Side-chain changes in a minibinder against Endonuclease III

The target was Endonuclease III from Bacillota, possibly a single domain of it: MDEETRGVEPEPVGTTSAVKNAKMTGEMAPALDIAVLKQRAAAVWERLVAVYGKTECTLDAKDDAWQLLVAAILAAQCTDARVNLVTPGLFAAFPTPRDFAAATPAAIEPYISSCGLFHNKAKAIFGAAVKLESDFAGCVPQTEAELLSLPGVGRKIANLILGEVFGQPAIVVDTHCGRLSRLLGFTTAKDPVKVEKDLRKILPKSHWIGWGHYMVEHGRKICSARRPACQNCFLNDLCAYNLKLSND

The starting design was a minibinder of 94 residues: GREAVKEFLRKSLDFLVEILLGLEAKKEILIKLYNDTDSKKNKKKYDRQIDKTIEDIEFAEDIQNAIYAFEFDGNWQKTFNDIVNAIIELLDDL

Modelled complex:
Amino acid sequence: MDEETRGVEPEPVGTTSAVKNAKMTGEMAPALDIAVLKQRAAAVWERLVAVYGKTECTLDAKDDAWQLLVAAILAAQCTDARVNLVTPGLFAAFPTPRDFAAATPAAIEPYISSCGLFHNKAKAIFGAAVKLESDFAGCVPQTEAELLSLPGVGRKIANLILGEVFGQPAIVVDTHCGRLSRLLGFTTAKDPVKVEKDLRKILPKSHWIGWGHYMVEHGRKICSARRPACQNCFLNDLCAYNLKLSND
Amino acid sequence: GREAVKEFLRKSLDFLVEILLGLEAKKEILIKLYNDTDSKKNKKKYDRQIDKTIEDIEFAEDIQNAIYAFEFDGNWQKTFNDIVNAIIELLDDL
């Protein structure tokens, strides 16, 4: 029904966007003005960029869906620069998904050995190629569900492919993104689909991919589920959870 | 040796994938239970269970990332031991 409730006048607090957030199930704090949420999310974004840097895709293979998918599998726990050194030789040896599917993980490994833990990556690339040939006529599919069915392809890689090649950016709501977005006060939803819907109302489309990346980075470095370091958090004066802790 | 370490890490990644699939399924079930109940007591219970499941998921993912980042450089023996201990801690939590 109505996602909008009676607005609540902002309280004057250090930053303009101090937000009180309801914790109790079934009883919600008065709804916040969407404009206030957008302003606070923009401030959060600017700080995330300043601390973690831009999240632009720097993989050379970004113009071809299959090559980008392979490069993205290689980029797990690896630099884009390292991957870009590897992929020209790899794709010269295996020009198409069919060529990968006709090979073996062992045959792929020598070309990617500098990417670390390359046995698992070779296995994933081989398996993805086999699945493309068997289930998708050798073409990278264009939906999230189909992409997620490929070995080695999680939401991060699926979103990268959809956004970079197929013009369909999304907000990847993993556990970090959902948890931090709730703590920051941008959603009350538990369901990742609803979380993404709430975030899309607040974030400009150009920030959707990056938001997912920043929430993972911040969740690992500062705001972990086990040991959040709120006193060291550069978002603490913009964070609904932290402001609530300060008020005891 | 090094080949035994590589094989242990590879098997650990496969095992962690299985654990994560189970935890994600558990989270989905708990979210459904949370949404389906009108009881404030039950919502609070499911909320705690969801939070715990999220914590376990993130911990398992942190272990995967540590394995992906592992290199035979520096004090790699300590890094390897930390990974092993984290896996043990995860299993104790489950």

All structures and binding outcomes described here were predicted by computation rather than measured.

The first round changed Lys40 to Tyr and Asp51 to Gly in helix 2. In their presence, predicted binding appeared greatly diminished relative to the template (the best design so far, initially the starting one). Lys40 had made no steady target contact, Asp51 had only grazed target Lys190, and the variant could not be placed reliably. These sparse contacts did not explain the loss. Glycine may have weakened the helix, but neither change was tested alone.

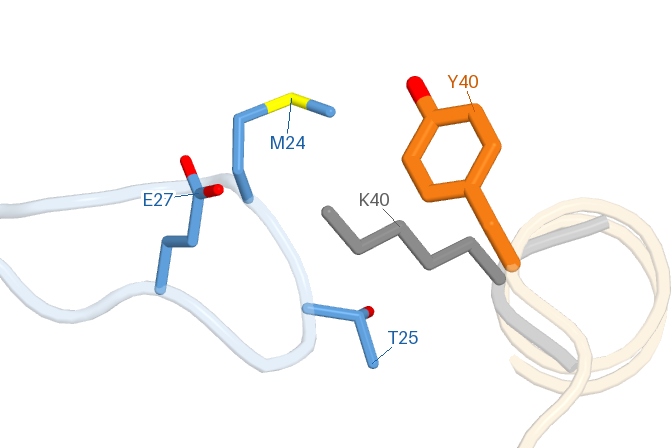
Lys40 to Tyr with target Met24, Thr25 and Glu27, showing the old side chain in gray, the new in orange and target residues in blue. In every panel, a dashed line is a polar contact in that particular model; the text goes by what most predictions agree on, which may be fewer bonds.

Round two changed Ile31 to Thr in helix 1, which destabilized the modelled complex. Ile31 had rested against target Lys190 and Asp191, whereas threonine gave no dependable binding arrangement. The smaller, more polar side chain probably covered this patch less well.

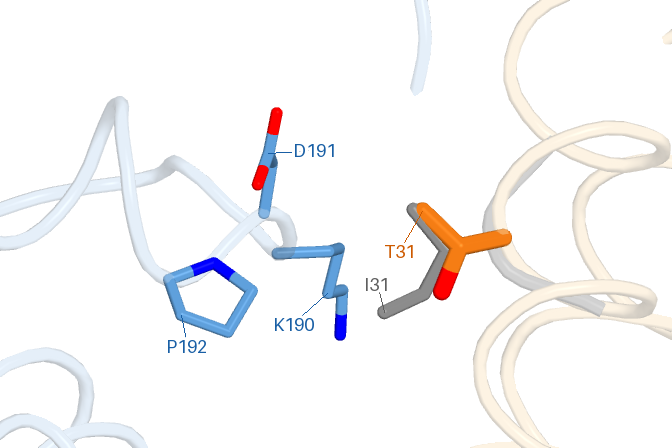
Ile31 to Thr with target Lys190, Asp191 and Pro192.

In the third variant, Ala69 to Asn with Asp93 to Tyr, predicted binding was weaker than in the template. Ala69 in helix 2 had lacked a steady partner, while Asp93 in helix 3 had formed a salt bridge with target Arg226. The variant's placement was uncertain. Losing that charge pair was a plausible cause, although the two effects were not separated.

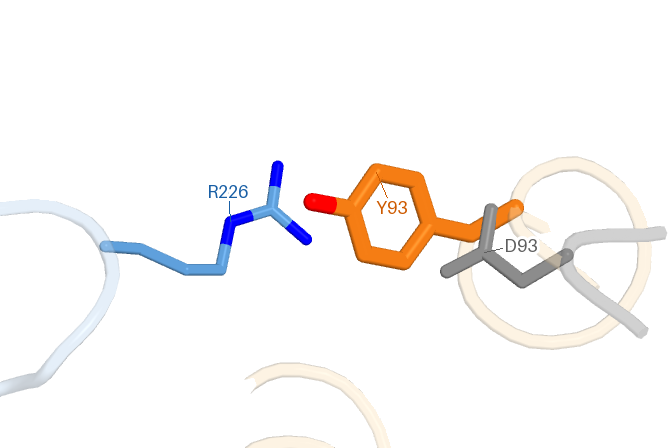
Asp93 to Tyr with target Arg226.

Round four set Glu89 to Tyr against the template, and the predicted advantage lay heavily with the template. Glu89 in helix 3 had also paired with target Arg226, and no trustworthy complex emerged with neutral tyrosine. This suggested that the arginine was best met by negative charge.

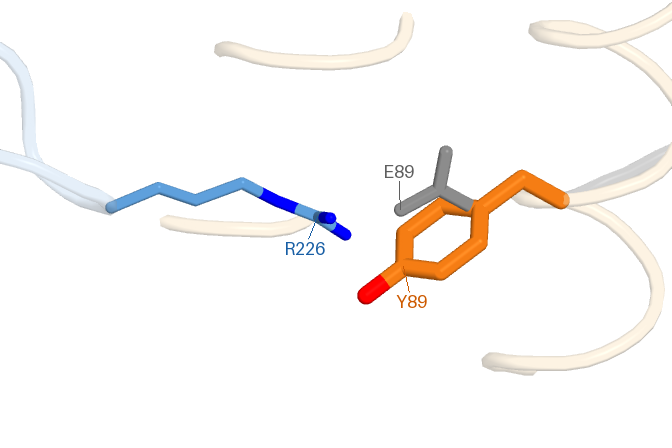
Glu89 to Tyr with target Arg226.

With Asn65 to Arg in round five, predicted affinity went up, and the variant became the template. Asn65 in helix 2 had scarcely reached target Arg220, whereas arginine lay against it despite their like charges. Arginines can stack their flat guanidinium groups, so the added contact may have outweighed the repulsion.

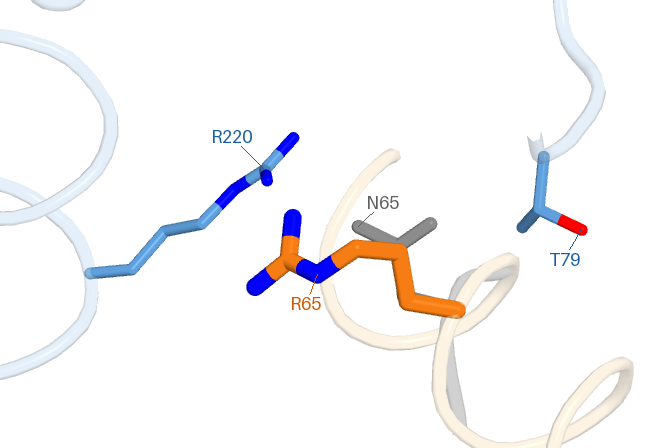
Asn65 to Arg with target Thr79 and Arg220.

In the presence of Arg65 to Gly, in round six, modelled binding appeared sharply diminished, and the binder had no well-defined position. Glycine left no side chain to lean on target Arg220 and may also have loosened helix 2.

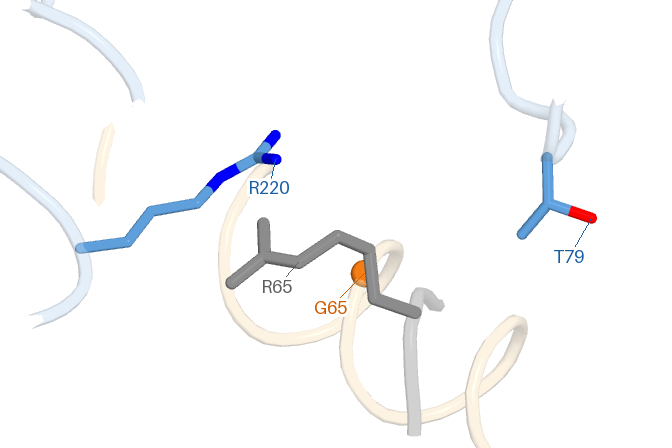
Arg65 to Gly with target Thr79 and Arg220.

Round seven, Ile57 to Leu in helix 2, left the predicted stability of the complex about unchanged, and the template kept isoleucine. Ile57 had packed against target Thr175, which leucine only brushed. Binder Ile54 gained contact with that threonine, however, and binder Gln64 with target Gln77, perhaps in compensation.

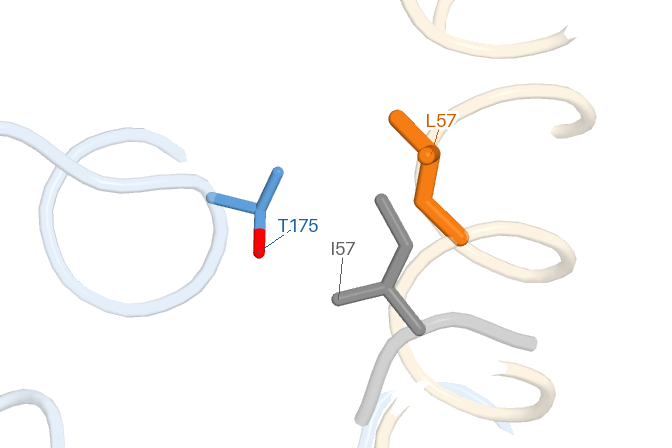
Ile57 to Leu with target Thr175.

In the eighth variant, Ile50 to Met with Glu55 to Asp, computed binding was far weaker than in the template. Both sat in helix 2, where Ile50 had lightly touched target Lys190 and Glu55 had lain against target Ala225. No reliable complex was obtained, and this round alone could not apportion the loss.

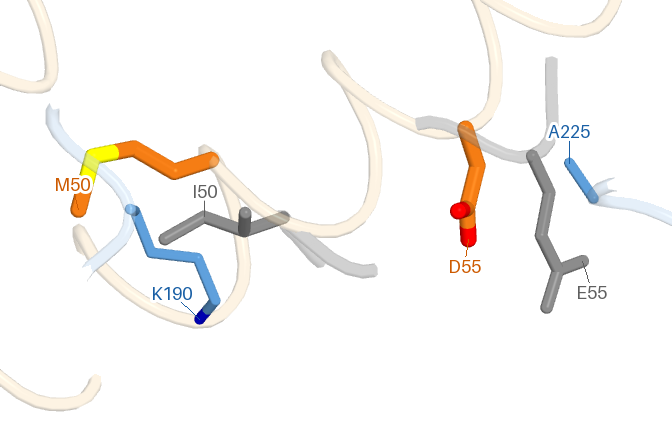
Ile50 to Met and Glu55 to Asp with target Lys190 and Ala225.

Round nine compared Glu55 to Asp alone with the template, and the prediction strongly favored the template. The binder again lacked a dependable placement, so the methionine was not needed for a large loss. Aspartate kept the charge but was one methylene shorter, suggesting that reach toward target Ala225, or glutamate's greater preference for helices, mattered.

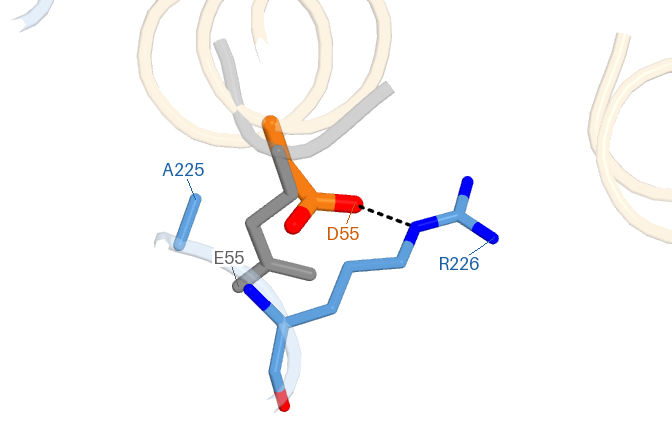
Glu55 to Asp with target Ala225 and Arg226.

With Glu58 to Arg in round ten, expected affinity fell steeply. Glu58 in helix 2 had packed against target His176 and Arg179 and formed a salt bridge with the latter. The variant's binding geometry was unresolved, but reversing the charge presumably turned attraction into repulsion.

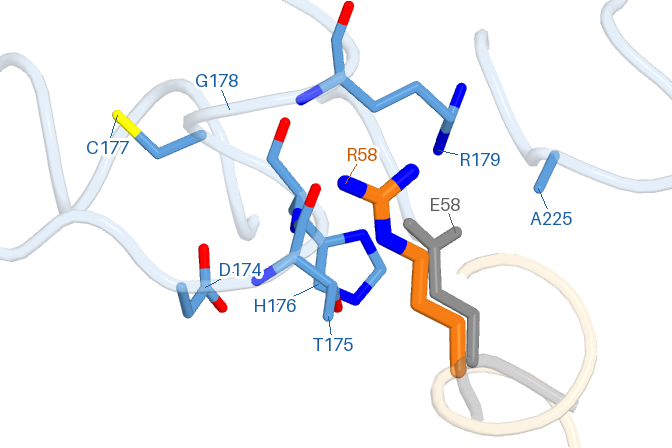
Glu58 to Arg with target residues including Thr175, His176 and Arg179.

In the presence of Arg65 to Asp, in round eleven, predicted binding appeared much diminished. This was despite a salt bridge from Asp65 to target Arg220 and another gained between binder Asp56 and target Arg226, so charge pairing did not explain the result. Since asparagine, glycine and aspartate all fared worse than arginine, position 65 seemed to reward a long side chain able to pack.

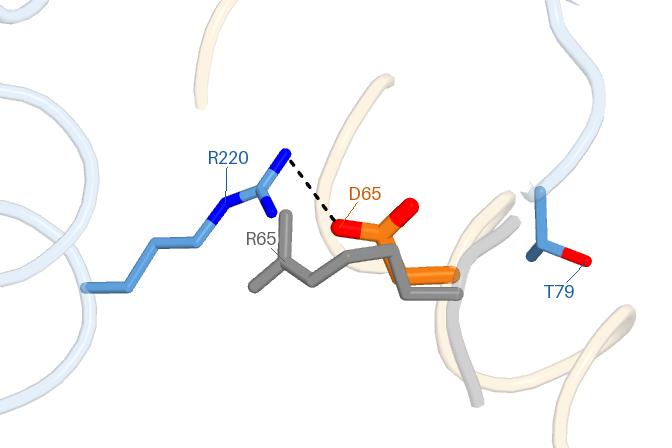
Arg65 to Asp with target Thr79 and Arg220.

Round twelve changed Tyr34 to Lys in helix 1, which destabilized the predicted complex. The ring had lain against target Lys190, whereas lysine merely skimmed that residue and target Thr188. A new hydrogen bond from binder Glu58 to target Thr175 did not make up the difference. An aromatic face probably suited the target lysine's hydrocarbon stem better than another flexible cation did.

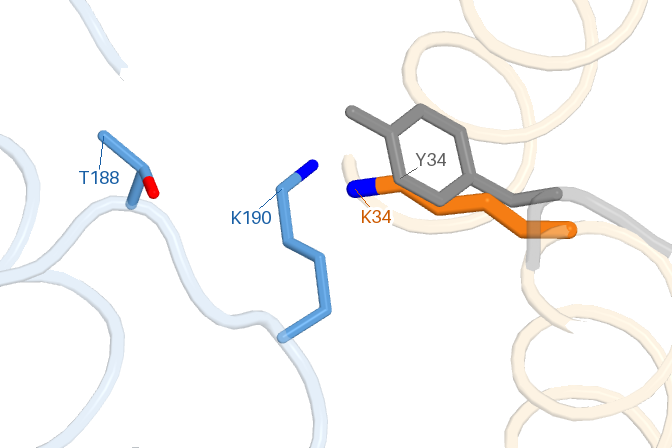
Tyr34 to Lys with target Thr188 and Lys190.

In the thirteenth variant, Asn35 to Tyr, modelled binding was stronger than in the template, and the change was carried forward alongside Arg65. Asn35 in helix 1 had made no lasting target contact. Tyrosine packed against target Lys190 and Lys194 and hydrogen-bonded to the Lys190 backbone, so a large ring with a polar tip apparently suited this lysine-rich patch.

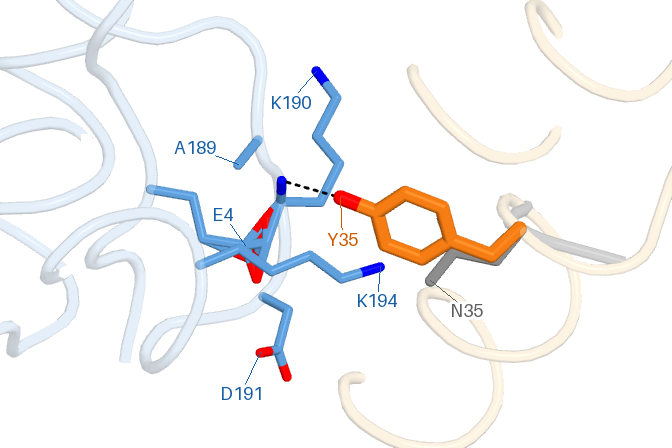
Asn35 to Tyr with target residues including Lys190, Asp191 and Lys194.

Round fourteen set Ile31 to Trp with Tyr35 to Asn against the template, which held a large predicted advantage. The variant could not be positioned with confidence. Restoring asparagine removed the ring that had engaged target Lys190 and Lys194. Tryptophan may also have crowded the site where Ile31 met target Lys190 and Asp191, but its own effect was not isolated.

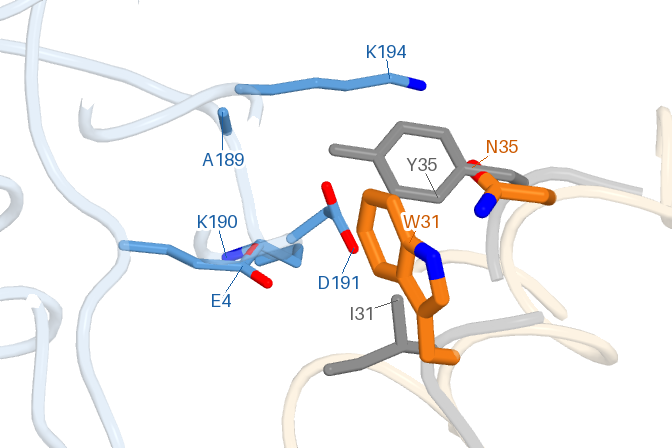
Ile31 to Trp and Tyr35 to Asn with target residues including Lys190, Asp191 and Lys194.

With Val17 to Ala and Tyr68 to Asp in round fifteen, predicted affinity rose greatly, and both changes were kept. In helix 2, Tyr68 had only grazed target Gln77, whereas aspartate hydrogen-bonded to target Thr79 and lay against target Arg82 in a salt bridge. In helix 1, Val17 had lacked steady contact, while alanine fitted against target Gly116 and Leu117. Binder Glu18 and Leu21 also gained contact with that leucine, and binder Ile54 with target Thr175. The smaller side chains may have allowed a closer approach, although neither change could be credited separately.

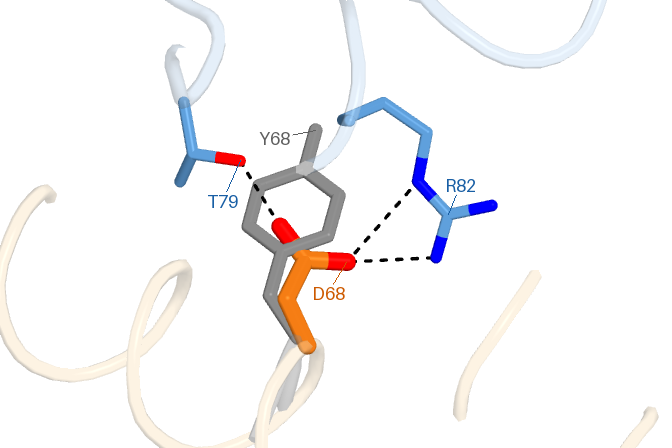
Tyr68 to Asp with target Thr79 and Arg82.

The best design overall combined Val17 to Ala, Asn35 to Tyr, Asn65 to Arg and Tyr68 to Asp. Its interface was confidently modelled, and it was predicted to bind far better than the starting design. Its sequence was: GREAVKEFLRKSLDFLAEILLGLEAKKEILIKLYYDTDSKKNKKKYDRQIDKTIEDIEFAEDIQRAIDAFEFDGNWQKTFNDIVNAIIELLDDL

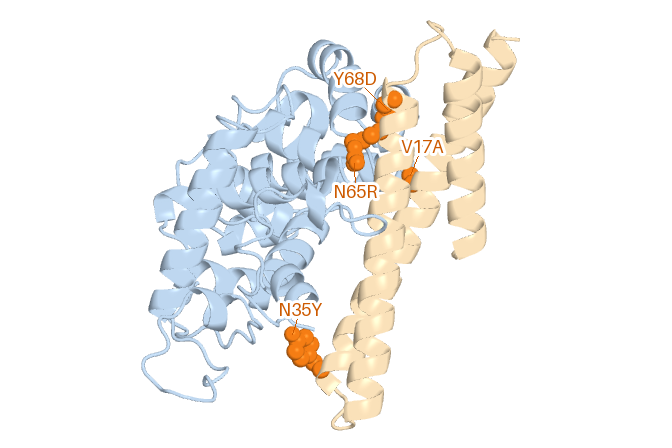
The whole final complex, with the target pale blue, the binder pale orange and side chains that differ from the start as orange spheres.

Taken together, the predictions favored acidic binder residues facing several of the target's arginines: Glu58 at Arg179, Glu89 at Arg226 and, on the evidence of paired changes only, Asp93 at Arg226 and Asp68 at Arg82. Around target Lys190 they favored hydrophobic and aromatic surface from binder Ile31, Tyr34 and Tyr35. Length appeared to matter at binder Glu55 and Arg65, position 57 accepted isoleucine or leucine, and a small residue at 17 was compatible with packing against target Gly116 and Leu117. The predictions disfavored reversing the charge at binder position 58, removing it at 89, shortening 55 or 65, and replacing the packing residues at 31, 34 and 35 with small polar or charged ones. They also cautioned against matching charges by rule, since target Arg220 was better served by an arginine than by an aspartate.